Client: My target is the ribosomal silencing factor RsfS from Chloroflexota.

Target sequence: MEGQTLVQVHPTSNEQDDPLALAHRILEIFEEKQAEDLLLLDMRPVTLIADYFLISTTTSARQSRAVIDEVATRIKQEMGTHPLGIHGHPESGWVIMDYGSVVVHVFDPERRAYYDLEGLWADAPVVVRVA

Starting minibinder, 68 residues: MSRRELRRRMRRAYRRALRLGLDPDTIILILRLLKAAAELRGDDDGEDSDEEAEATVEAAEEIIEESA

Predicted structure:
């Protein structure tokens, strides 16, 4: 616990922003980069760890890296927001971009089916599904 | 513990697990526990549901600590 809370002087991260707007913008970038099986879930009624999950599939580590880099670059340029962290590697088949209220999952097809994250949260409302 | 405090504790646990680079199966286990904790808490403010939710988050934290 910190002894002093900083007064926010300028927008930094997503907690004061519109998380749904952030999620939609990332989804649009995924579409432009031809990521597949896009799924935007409203997590708020089913978990406390995030407001939205965005789940996508890429078919190569190269595509995964390109999508991740493009999202990070454009979201910074357009919305002034950075991920709190990027975890995993494109070569591993599962990368997580943690924007705080929005958590982005980039899977290869095998890992998406195996971990079945969307099955774990089958009760989460679907905001958008793009095959 | 308030819902707001539980939320912060769950998010902290999740982020710690990611930063430690725990293996994917362990990350999924932690996610399952955190989902279960959220379900136990729900919209019900009962003291029993708070205790069960807190114990479930503590189990996730313990797994993370053992893996650190």
């Amino acid at each position: 616990m910190e002894g002093q809370t900083l007064v926010q002087v300028h927008p930094t991260s997503n907690e004061q922003d519109d998380p749904l707007a952030l999620a939609h913008r990332i989804l649009e970038i995924f579409e432009e980069k031809q990521a597949e099986d896009l799924l935007l879930l409203d997590m708020r009624p089913v978990t406390l760890i995030a407001d939205y999950f965005l789940i996508s599939t890429t078919t190569s580590a190269r595509q995964s890296r390109a999508v991740i880099d493009e999202v990070a670059t454009r979201i910074k340029q357009e919305m002034g927001t950075h991920p709190l962290g990027i975890h995993g590697h494109p070569e591993s088949g599962w990368v997580i971009m943690d924007y705080g209220s929005v958590v982005v999952h980039v899977f290869d097809p095998e890992r998406r089916a195996y971990y079945d994250l969307e099955g774990l949260w089958a009760d989460a409302p679907v905001v958008v599904r793009v095959a | 513990m308030s819902r707001r405090e539980l939320r912060r504790r769950m998010r902290r646990a999740y982020r710690r697990a990611l930063r430690l680079g725990l293996d994917p199966d362990t990350i999924i286990l932690i996610l399952r526990l955190l989902k279960a904790a959220a379900e136990l808490r729900g919209d019900d403010d009962g003291e029993d549901s708070d205790e069960e939710a807190e114990a479930t988050v503590e189990a996730a934290e313990e797994i993370i600590e053992e893996s650190a």

What is the site like?

Consultant: Binder helix 1 lies along the target loop carrying Leu48, Ile49 and Asp51 and reaches target His87 and Asp98. Helix 2 meets target Trp94, Tyr115, Leu120 and Trp121, a largely hydrophobic surface bordered by Asp123. Every structure and binding verdict here comes from computation, not experiment.

Client: With the starting design as the reference, what does Arg3→Leu + Asp25→Asn do?

Consultant: Binder Arg3 grazes target Arg44 and Leu48, and binder Asp25 grazes target Tyr114 and Tyr115. The mutant is predicted to impair binding severely. It has no reliable bound model, and such light contacts do not explain the loss.

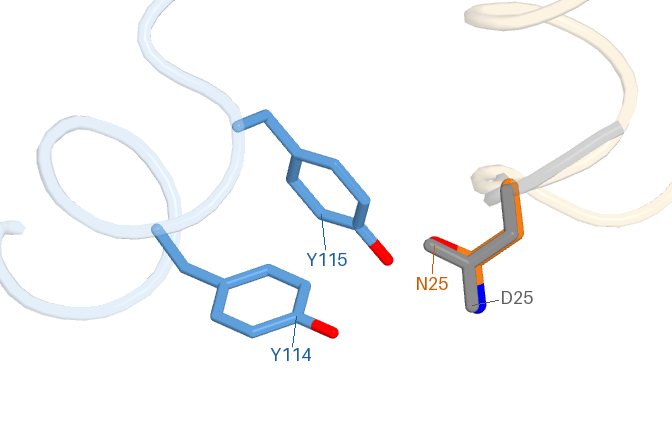
Asp25→Asn beside target Tyr114 and Tyr115, with the old side chain gray, the new one orange and target residues blue. The close-ups each come from a single predicted structure, whose polar contacts are dashed; the text goes by what most predictions agree on, which may be fewer bonds.

Client: And Arg11→Tyr + Leu31→Ile?

Consultant: Binder Arg11 hydrogen-bonds to the backbone of target Leu48 and Ile49 and forms a salt bridge with Asp51, while binder Leu31 rests on target Trp121. The calculation strongly disfavors the pair, and the binder cannot be placed with confidence. Tyrosine lacks arginine's charge and multiple hydrogen-bond donors, a plausible cause, though the other change may contribute.

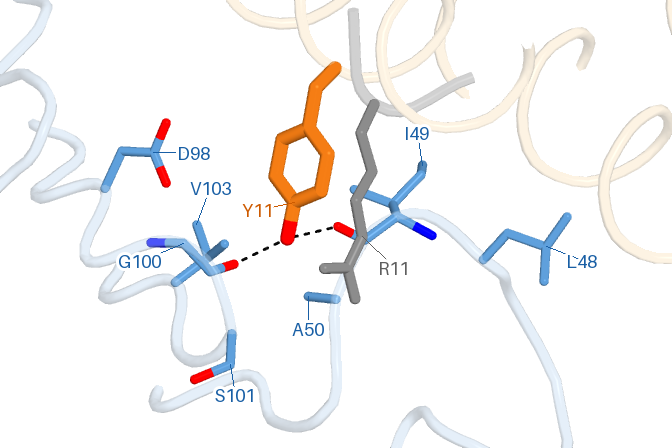
Arg11→Tyr among target residues including Leu48, Ile49, Ala50 and Ser101.

Client: What about Leu6→Asn + Ala38→Tyr?

Consultant: Binder Leu6, on helix 1, sits against target Leu48, and Ala38, on helix 2, against target Thr47. The predicted effect is negative. Tyr38 covers target Pro45 through Leu48 and hydrogen-bonds to the Pro45 backbone, but Asn6 hardly reaches Leu48, and binder Met10 loses target Ile49. Weaker hydrophobic packing along helix 1 may outweigh the new contacts.

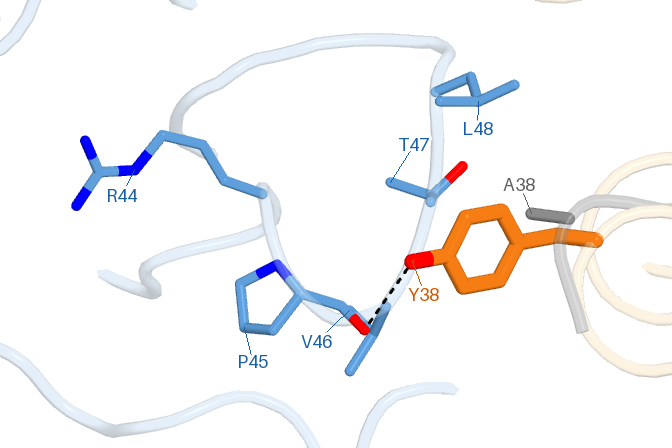
Ala38→Tyr beside the target loop from Arg44 to Leu48.

Client: How does Lys35→Leu + Ala38→Phe fare?

Consultant: Binder Lys35 lies across target Leu120 and Trp121 and pairs with Asp123; binder Ala38 meets target Thr47. This mutant is expected to reduce affinity. Leu35 keeps the hydrophobic contacts and Phe38 covers target Pro45 through Leu48, so the missing salt bridge is a likely cost.

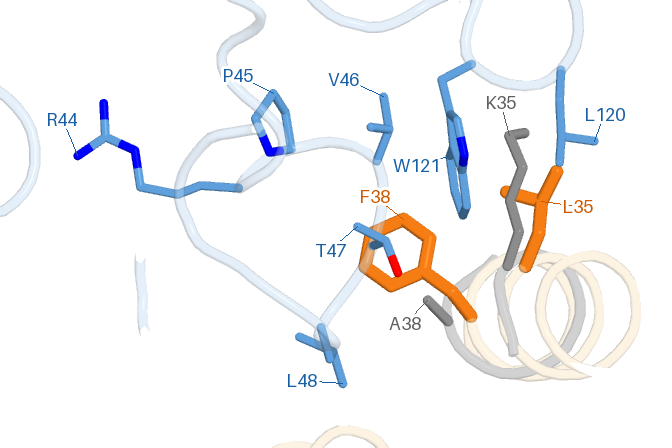
Lys35→Leu + Ala38→Phe with target Arg44 to Leu48, Leu120 and Trp121.

Client: And Arg32→Leu + Ala38→Gly?

Consultant: On helix 2, Arg32 contacts target Leu120 and Ala38 target Thr47. The result is a large predicted loss. Leu32 still reaches Leu120, but Gly38 has no lasting contact. Glycine may also loosen the helix, although its effect cannot be separated from that of removing the arginine.

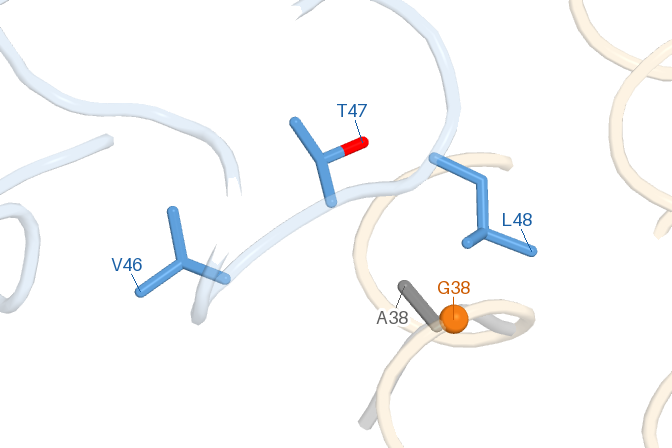
Ala38→Gly near target Val46, Thr47 and Leu48.

Client: What happens with Asp25→Arg + Leu31→Met?

Consultant: Binder Asp25 skims target Tyr114 and Tyr115, and binder Leu31 leans on target Trp121. The predicted effect is strongly negative. Arg25 gains packing and a hydrogen bond with Tyr114, while Met31 only brushes target His105, Leu117, Leu120 and Trp121. These contacts do not account for the size of the drop.

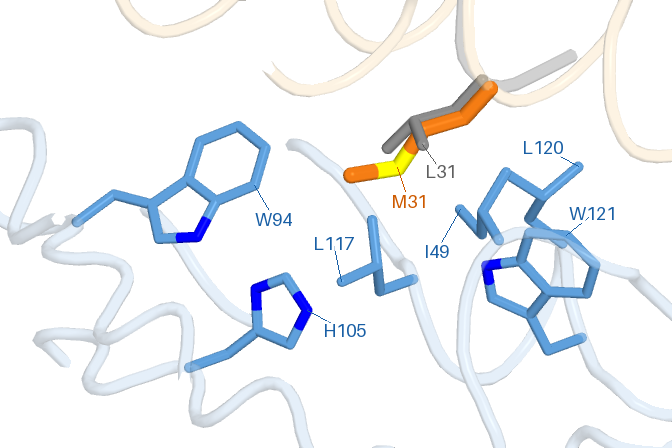
Leu31→Met among target residues including His105, Leu117, Leu120 and Trp121.

Client: And Asp25→Asn + Glu39→Leu?

Consultant: Binder Asp25 borders the same target tyrosines, and binder Glu39 sits near the like charge of target Asp123. The pair is disfavored by the calculation. Asn25 keeps its faint contacts, Leu39 grazes target Pro45 and Val46, and binder Lys35 trades packing against target Leu120 for a hydrogen bond to its backbone. Any relief of charge repulsion seems insufficient to pay for the changes.

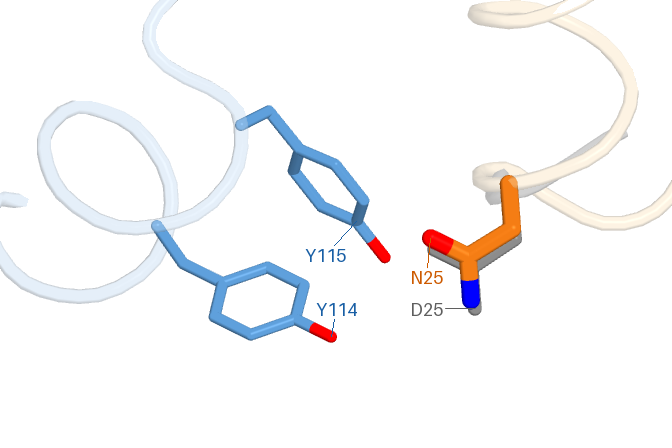
Asp25→Asn next to target Tyr114 and Tyr115.

Client: What about Ala38→Tyr + Glu61→Arg?

Consultant: Binder Ala38 touches target Thr47, while Glu61, on helix 3, has no stable target contact. This mutant is predicted to improve binding and becomes the reference. Tyr38 again spans target Pro45 through Leu48 and hydrogen-bonds to the Pro45 backbone, now with binder Leu6 intact. Arg61 stays off the target, so the ring's wider coverage is the likelier reason, though it is not isolated.

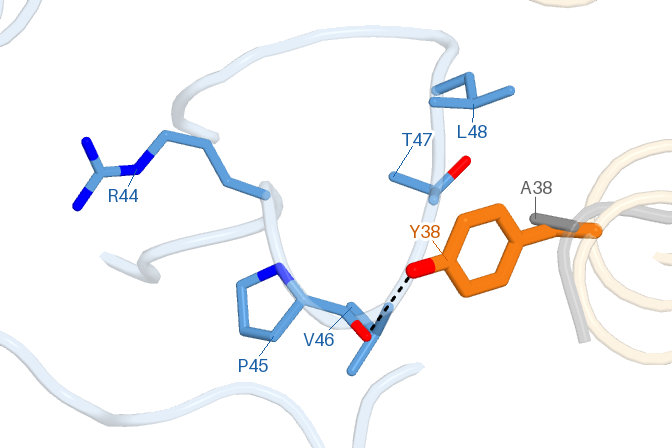
Ala38→Tyr with target Arg44, Pro45, Val46, Thr47 and Leu48.

Client: From there, what does Leu6→Phe + Glu39→Phe do?

Consultant: Binder Leu6 contacts target Leu48, and binder Glu39 remains near target Asp123. There is a predicted loss. Phe6 keeps Leu48 and Phe39 reaches target Val46, while binder Lys35 again swaps its packing on target Leu120 for a backbone hydrogen bond. Both Glu39 replacements come with that shift, hinting that Glu39 helps position the lysine.

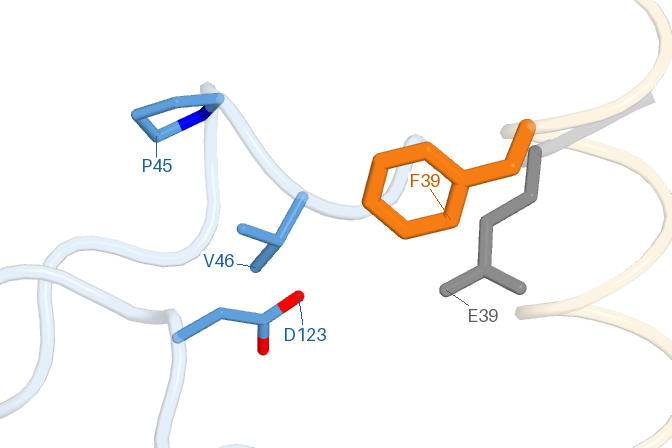
Glu39→Phe near target Pro45, Val46 and Asp123.

Client: And Met10→Arg + Arg11→Val?

Consultant: Binder Met10 lies against target Leu48 and Ile49, and its neighbor Arg11 holds their backbone and target Asp51. Affinity is expected to fall sharply, and no trustworthy pose emerges. Valine cannot make Arg11's polar bonds, and Arg10 would bring charge to a hydrophobic patch, so either could be responsible.

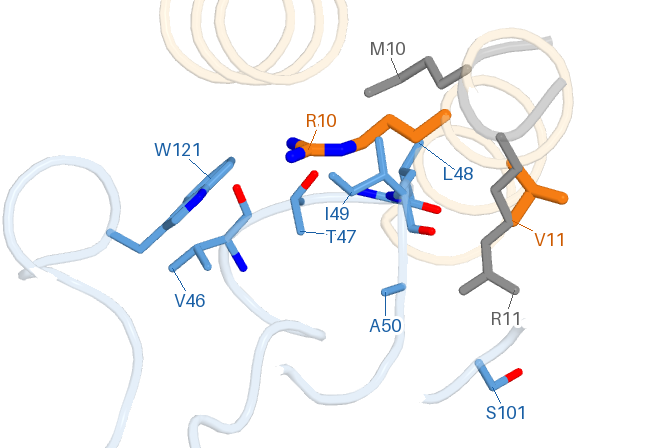
Met10→Arg + Arg11→Val laid onto the earlier design's pose, with target Val46 to Ala50, Ser101 and Trp121.

Client: How about Leu31→Ser + Gly42→Lys?

Consultant: In this reference, binder Leu31 only skims target Ile49, Leu117, Leu120 and Trp121, and Gly42, also on helix 2, makes no persistent contact. The calculation favors the mutant, so both changes join the reference. Ser31 lightly touches target Leu120 and Trp121, and Lys42 grazes target Pro45. These contacts explain little, though replacing glycine might steady the helix.

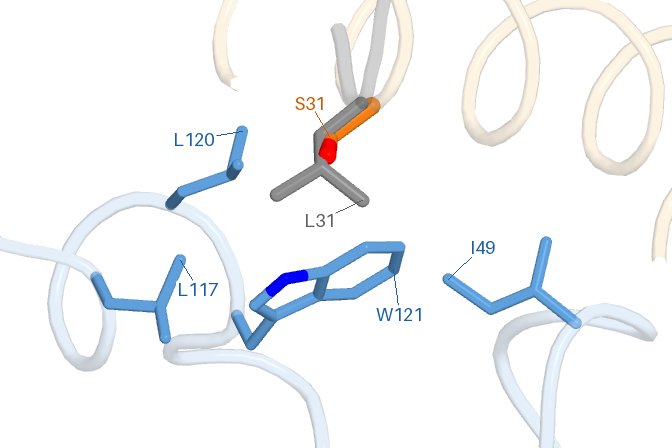
Leu31→Ser with target Ile49, Leu117, Leu120 and Trp121.

Client: What does Tyr14→Phe + Arg32→Tyr do?

Consultant: Binder Tyr14 rests on target Ile49 and Val103, and binder Arg32 on target Leu120. The pair is predicted to impair binding greatly. Both replacements keep those contacts, but binder Arg11 loses a hydrogen bond it makes to target Ser101 in the reference. The Tyr14 hydroxyl may help organize that region, or Arg32 may matter beyond its packing.

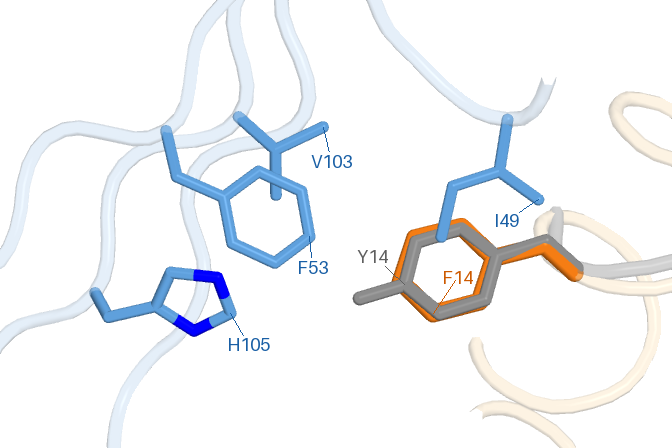
Tyr14→Phe with target Ile49, Phe53, Val103 and His105.

Client: And Arg15→Tyr + Tyr38→Met?

Consultant: Binder Arg15 contacts target Leu84 and forms a salt bridge with Asp98, while binder Tyr38 covers target Pro45 through Leu48. The predicted loss is large, with no dependable model of the complex. Giving up a charge pair and a broad ring together probably weakens separate parts of the interface.

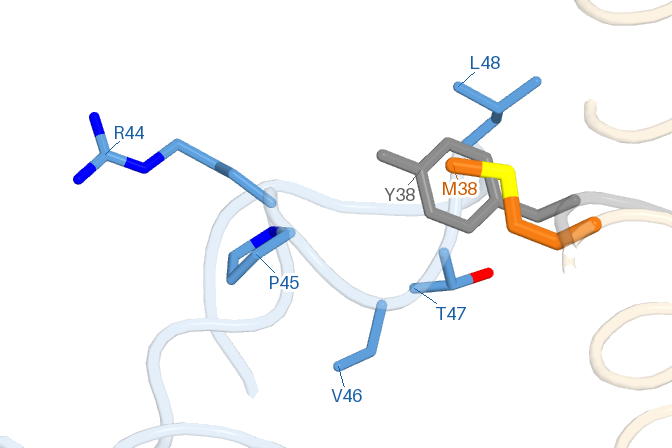
Tyr38→Met beside target Arg44 to Leu48.

Client: What about Leu18→Tyr + Lys35→Tyr?

Consultant: Binder Leu18 fits against target His87 and Ile96, and its backbone hydrogen-bonds to His87. Binder Lys35 engages target Leu120, Trp121 and Asp123. This mutant is heavily disfavored by the calculation, and its placement is uncertain. Tyr18 may be too bulky, and Tyr35 cannot supply the salt bridge.

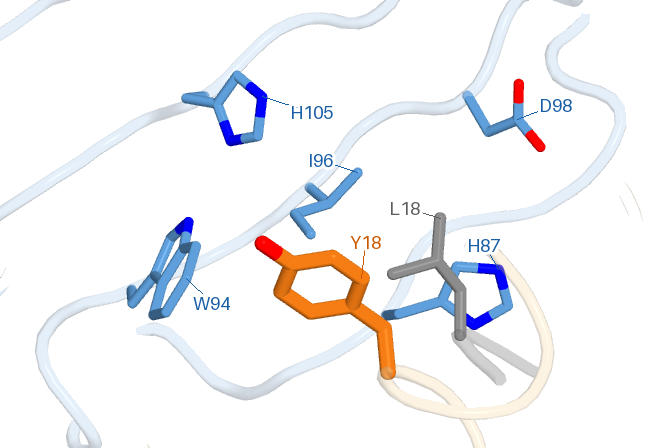
Leu18→Tyr with target His87, Trp94, Ile96, Asp98 and His105.

Client: And Pro24→Ile + Lys35→Glu?

Consultant: Pro24, on binder helix 2, sits against target Trp94 and Tyr115, and binder Lys35 pairs with target Asp123. The changes are expected to reduce affinity substantially. No convincing pose results, but Glu35 would plausibly turn attraction to Asp123 into repulsion, and isoleucine may suit the aromatic patch less than compact proline.

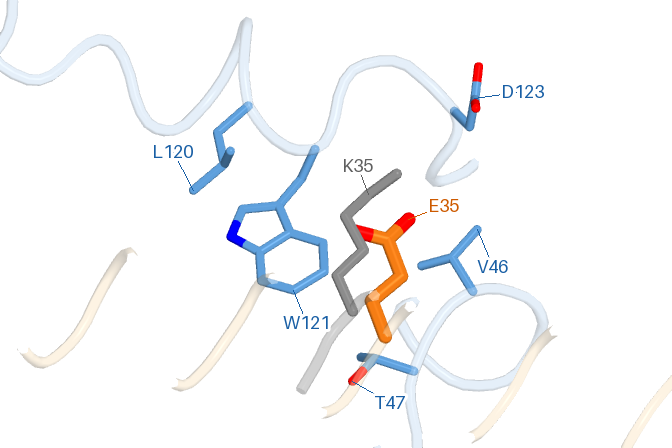
Lys35→Glu with target Val46, Thr47, Leu120, Trp121 and Asp123.

Client: How does Arg11→Val + Asp25→Asn fare?

Consultant: Binder Arg11 here bonds to the target's Leu48 backbone, Asp51 and Ser101, and lies along Ile49 and Ala50. Binder Asp25 brushes target Tyr114 and Tyr115. The predicted effect is very negative. Val11 retains only Ile49, binder Tyr14 loses target Val103, and Asn25 contacts what aspartate did. The lost polar network is the likeliest cause, though Asn25 also appears in other predicted losses.

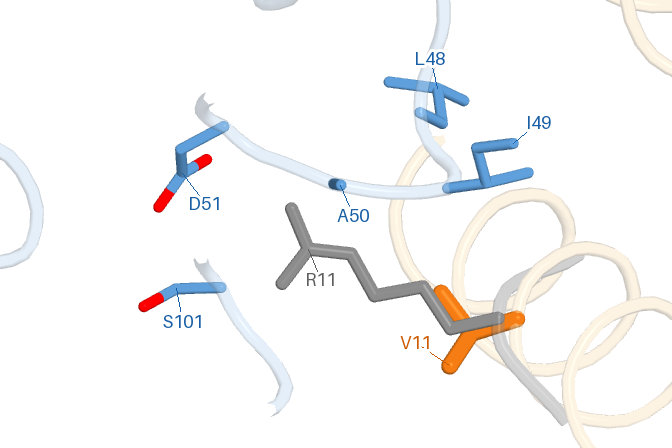
Arg11→Val with target Leu48 to Asp51 and Ser101.

Client: And Arg19→Gly + Asp25→Ser?

Consultant: Arg19, on binder helix 1, leans on target His87, and binder Asp25 skirts target Tyr114 and Tyr115. The mutant is predicted to impair binding. Gly19 scarcely meets His87, and Ser25 grazes only Tyr115. Reduced packing and a more flexible helix could both contribute.

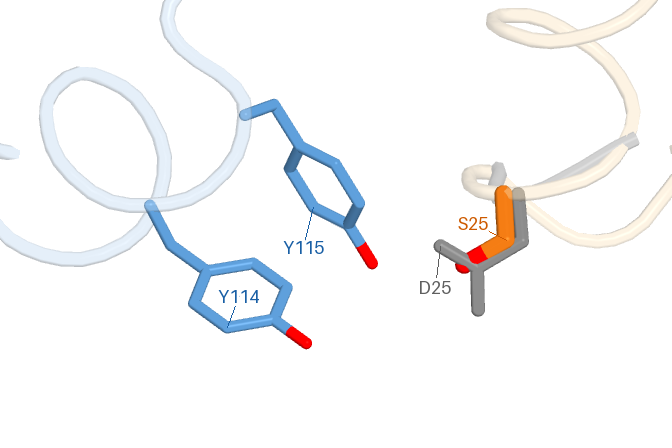
Asp25→Ser beside target Tyr114 and Tyr115.

Client: What happens with Met10→Thr + Glu47→Pro?

Consultant: Binder Met10 contacts target Leu48 and Ile49, while binder Glu47, on helix 3, has no regular target partner. This pair is expected to enhance affinity and is carried into the reference. Thr10 keeps both contacts, Pro47 makes none, and binder Arg11 regains its hydrogen bond to the target Ile49 backbone. A smaller neighbor may let Arg11 settle against the loop, though proline could also act through the binder's fold.

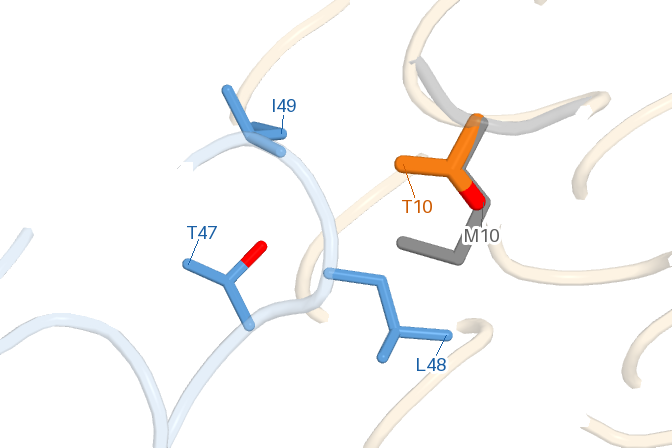
Met10→Thr with target Thr47, Leu48 and Ile49.

Client: And Arg3→Tyr + Ile27→Leu?

Consultant: Binder Arg3 just reaches target Leu48, and binder Ile27 just reaches target Trp94. Predicted binding is essentially unchanged, so the reference stays. Both new side chains pack more fully against those partners. Binder Arg15 adds packing on target Asp98 and a hydrogen bond to the target Gly100 backbone, but binder Arg19 loses target His87. These shifts may offset each other.

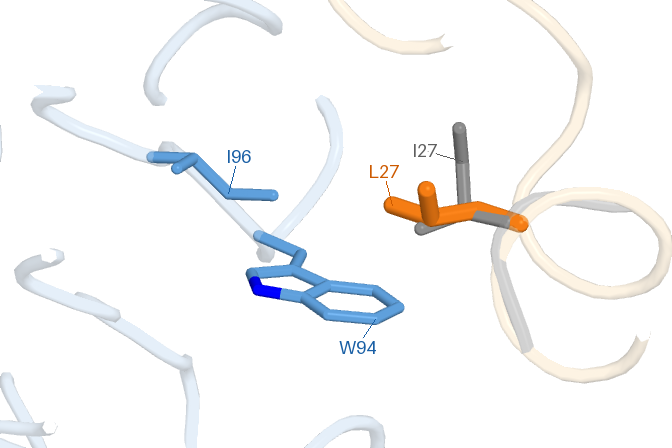
Ile27→Leu with target Trp94 and Ile96.

Client: Which design comes out best overall?

Consultant: The one carrying Met10→Thr + Leu31→Ser + Ala38→Tyr + Gly42→Lys + Glu47→Pro + Glu61→Arg. It shows a large predicted gain over the start, and its interface is modelled with confidence.

Its sequence: MSRRELRRRTRRAYRRALRLGLDPDTIILISRLLKAAYELRKDDDGPDSDEEAEATVEAAREIIEESA

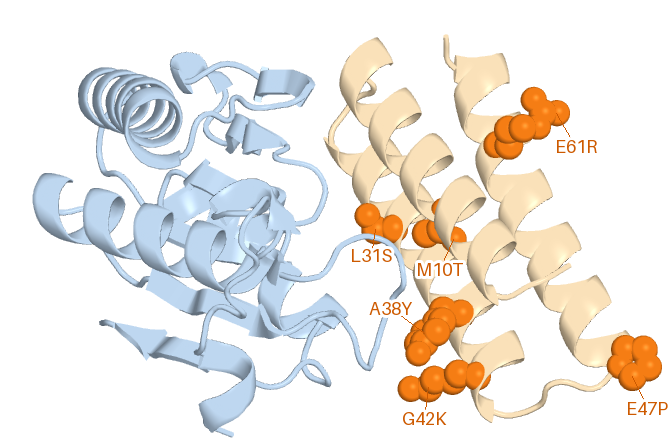
The whole final complex, with the target pale blue, the binder pale orange and side chains that differ from the start as orange spheres.

Client: So what does this target want from a binder?

Consultant: The changes come in pairs, so individual roles are inferences. The predictions favor a close grip on the target loop from Pro45 to Asp51. Binder Arg11 supplies backbone hydrogen bonds and a salt bridge, Leu6, Tyr14 and Leu34 cover the loop's hydrophobic side chains, compact Thr10 fits alongside, and Tyr38 extends the coverage. They also favor positive charges at binder positions 15 and 35, facing target Asp98 and Asp123, and keeping binder Leu18, Pro24 and Arg32 against target His87, Trp94 and Leu120, respectively. Binder position 31 does not appear to need a large hydrophobic residue.

The predictions disfavor mutants that remove those salt bridges or put glycine at helical contact positions. Replacing binder Asp25 or Glu39 also accompanies a predicted loss every time, however dispensable they look, and added contacts alone do not guarantee a predicted gain.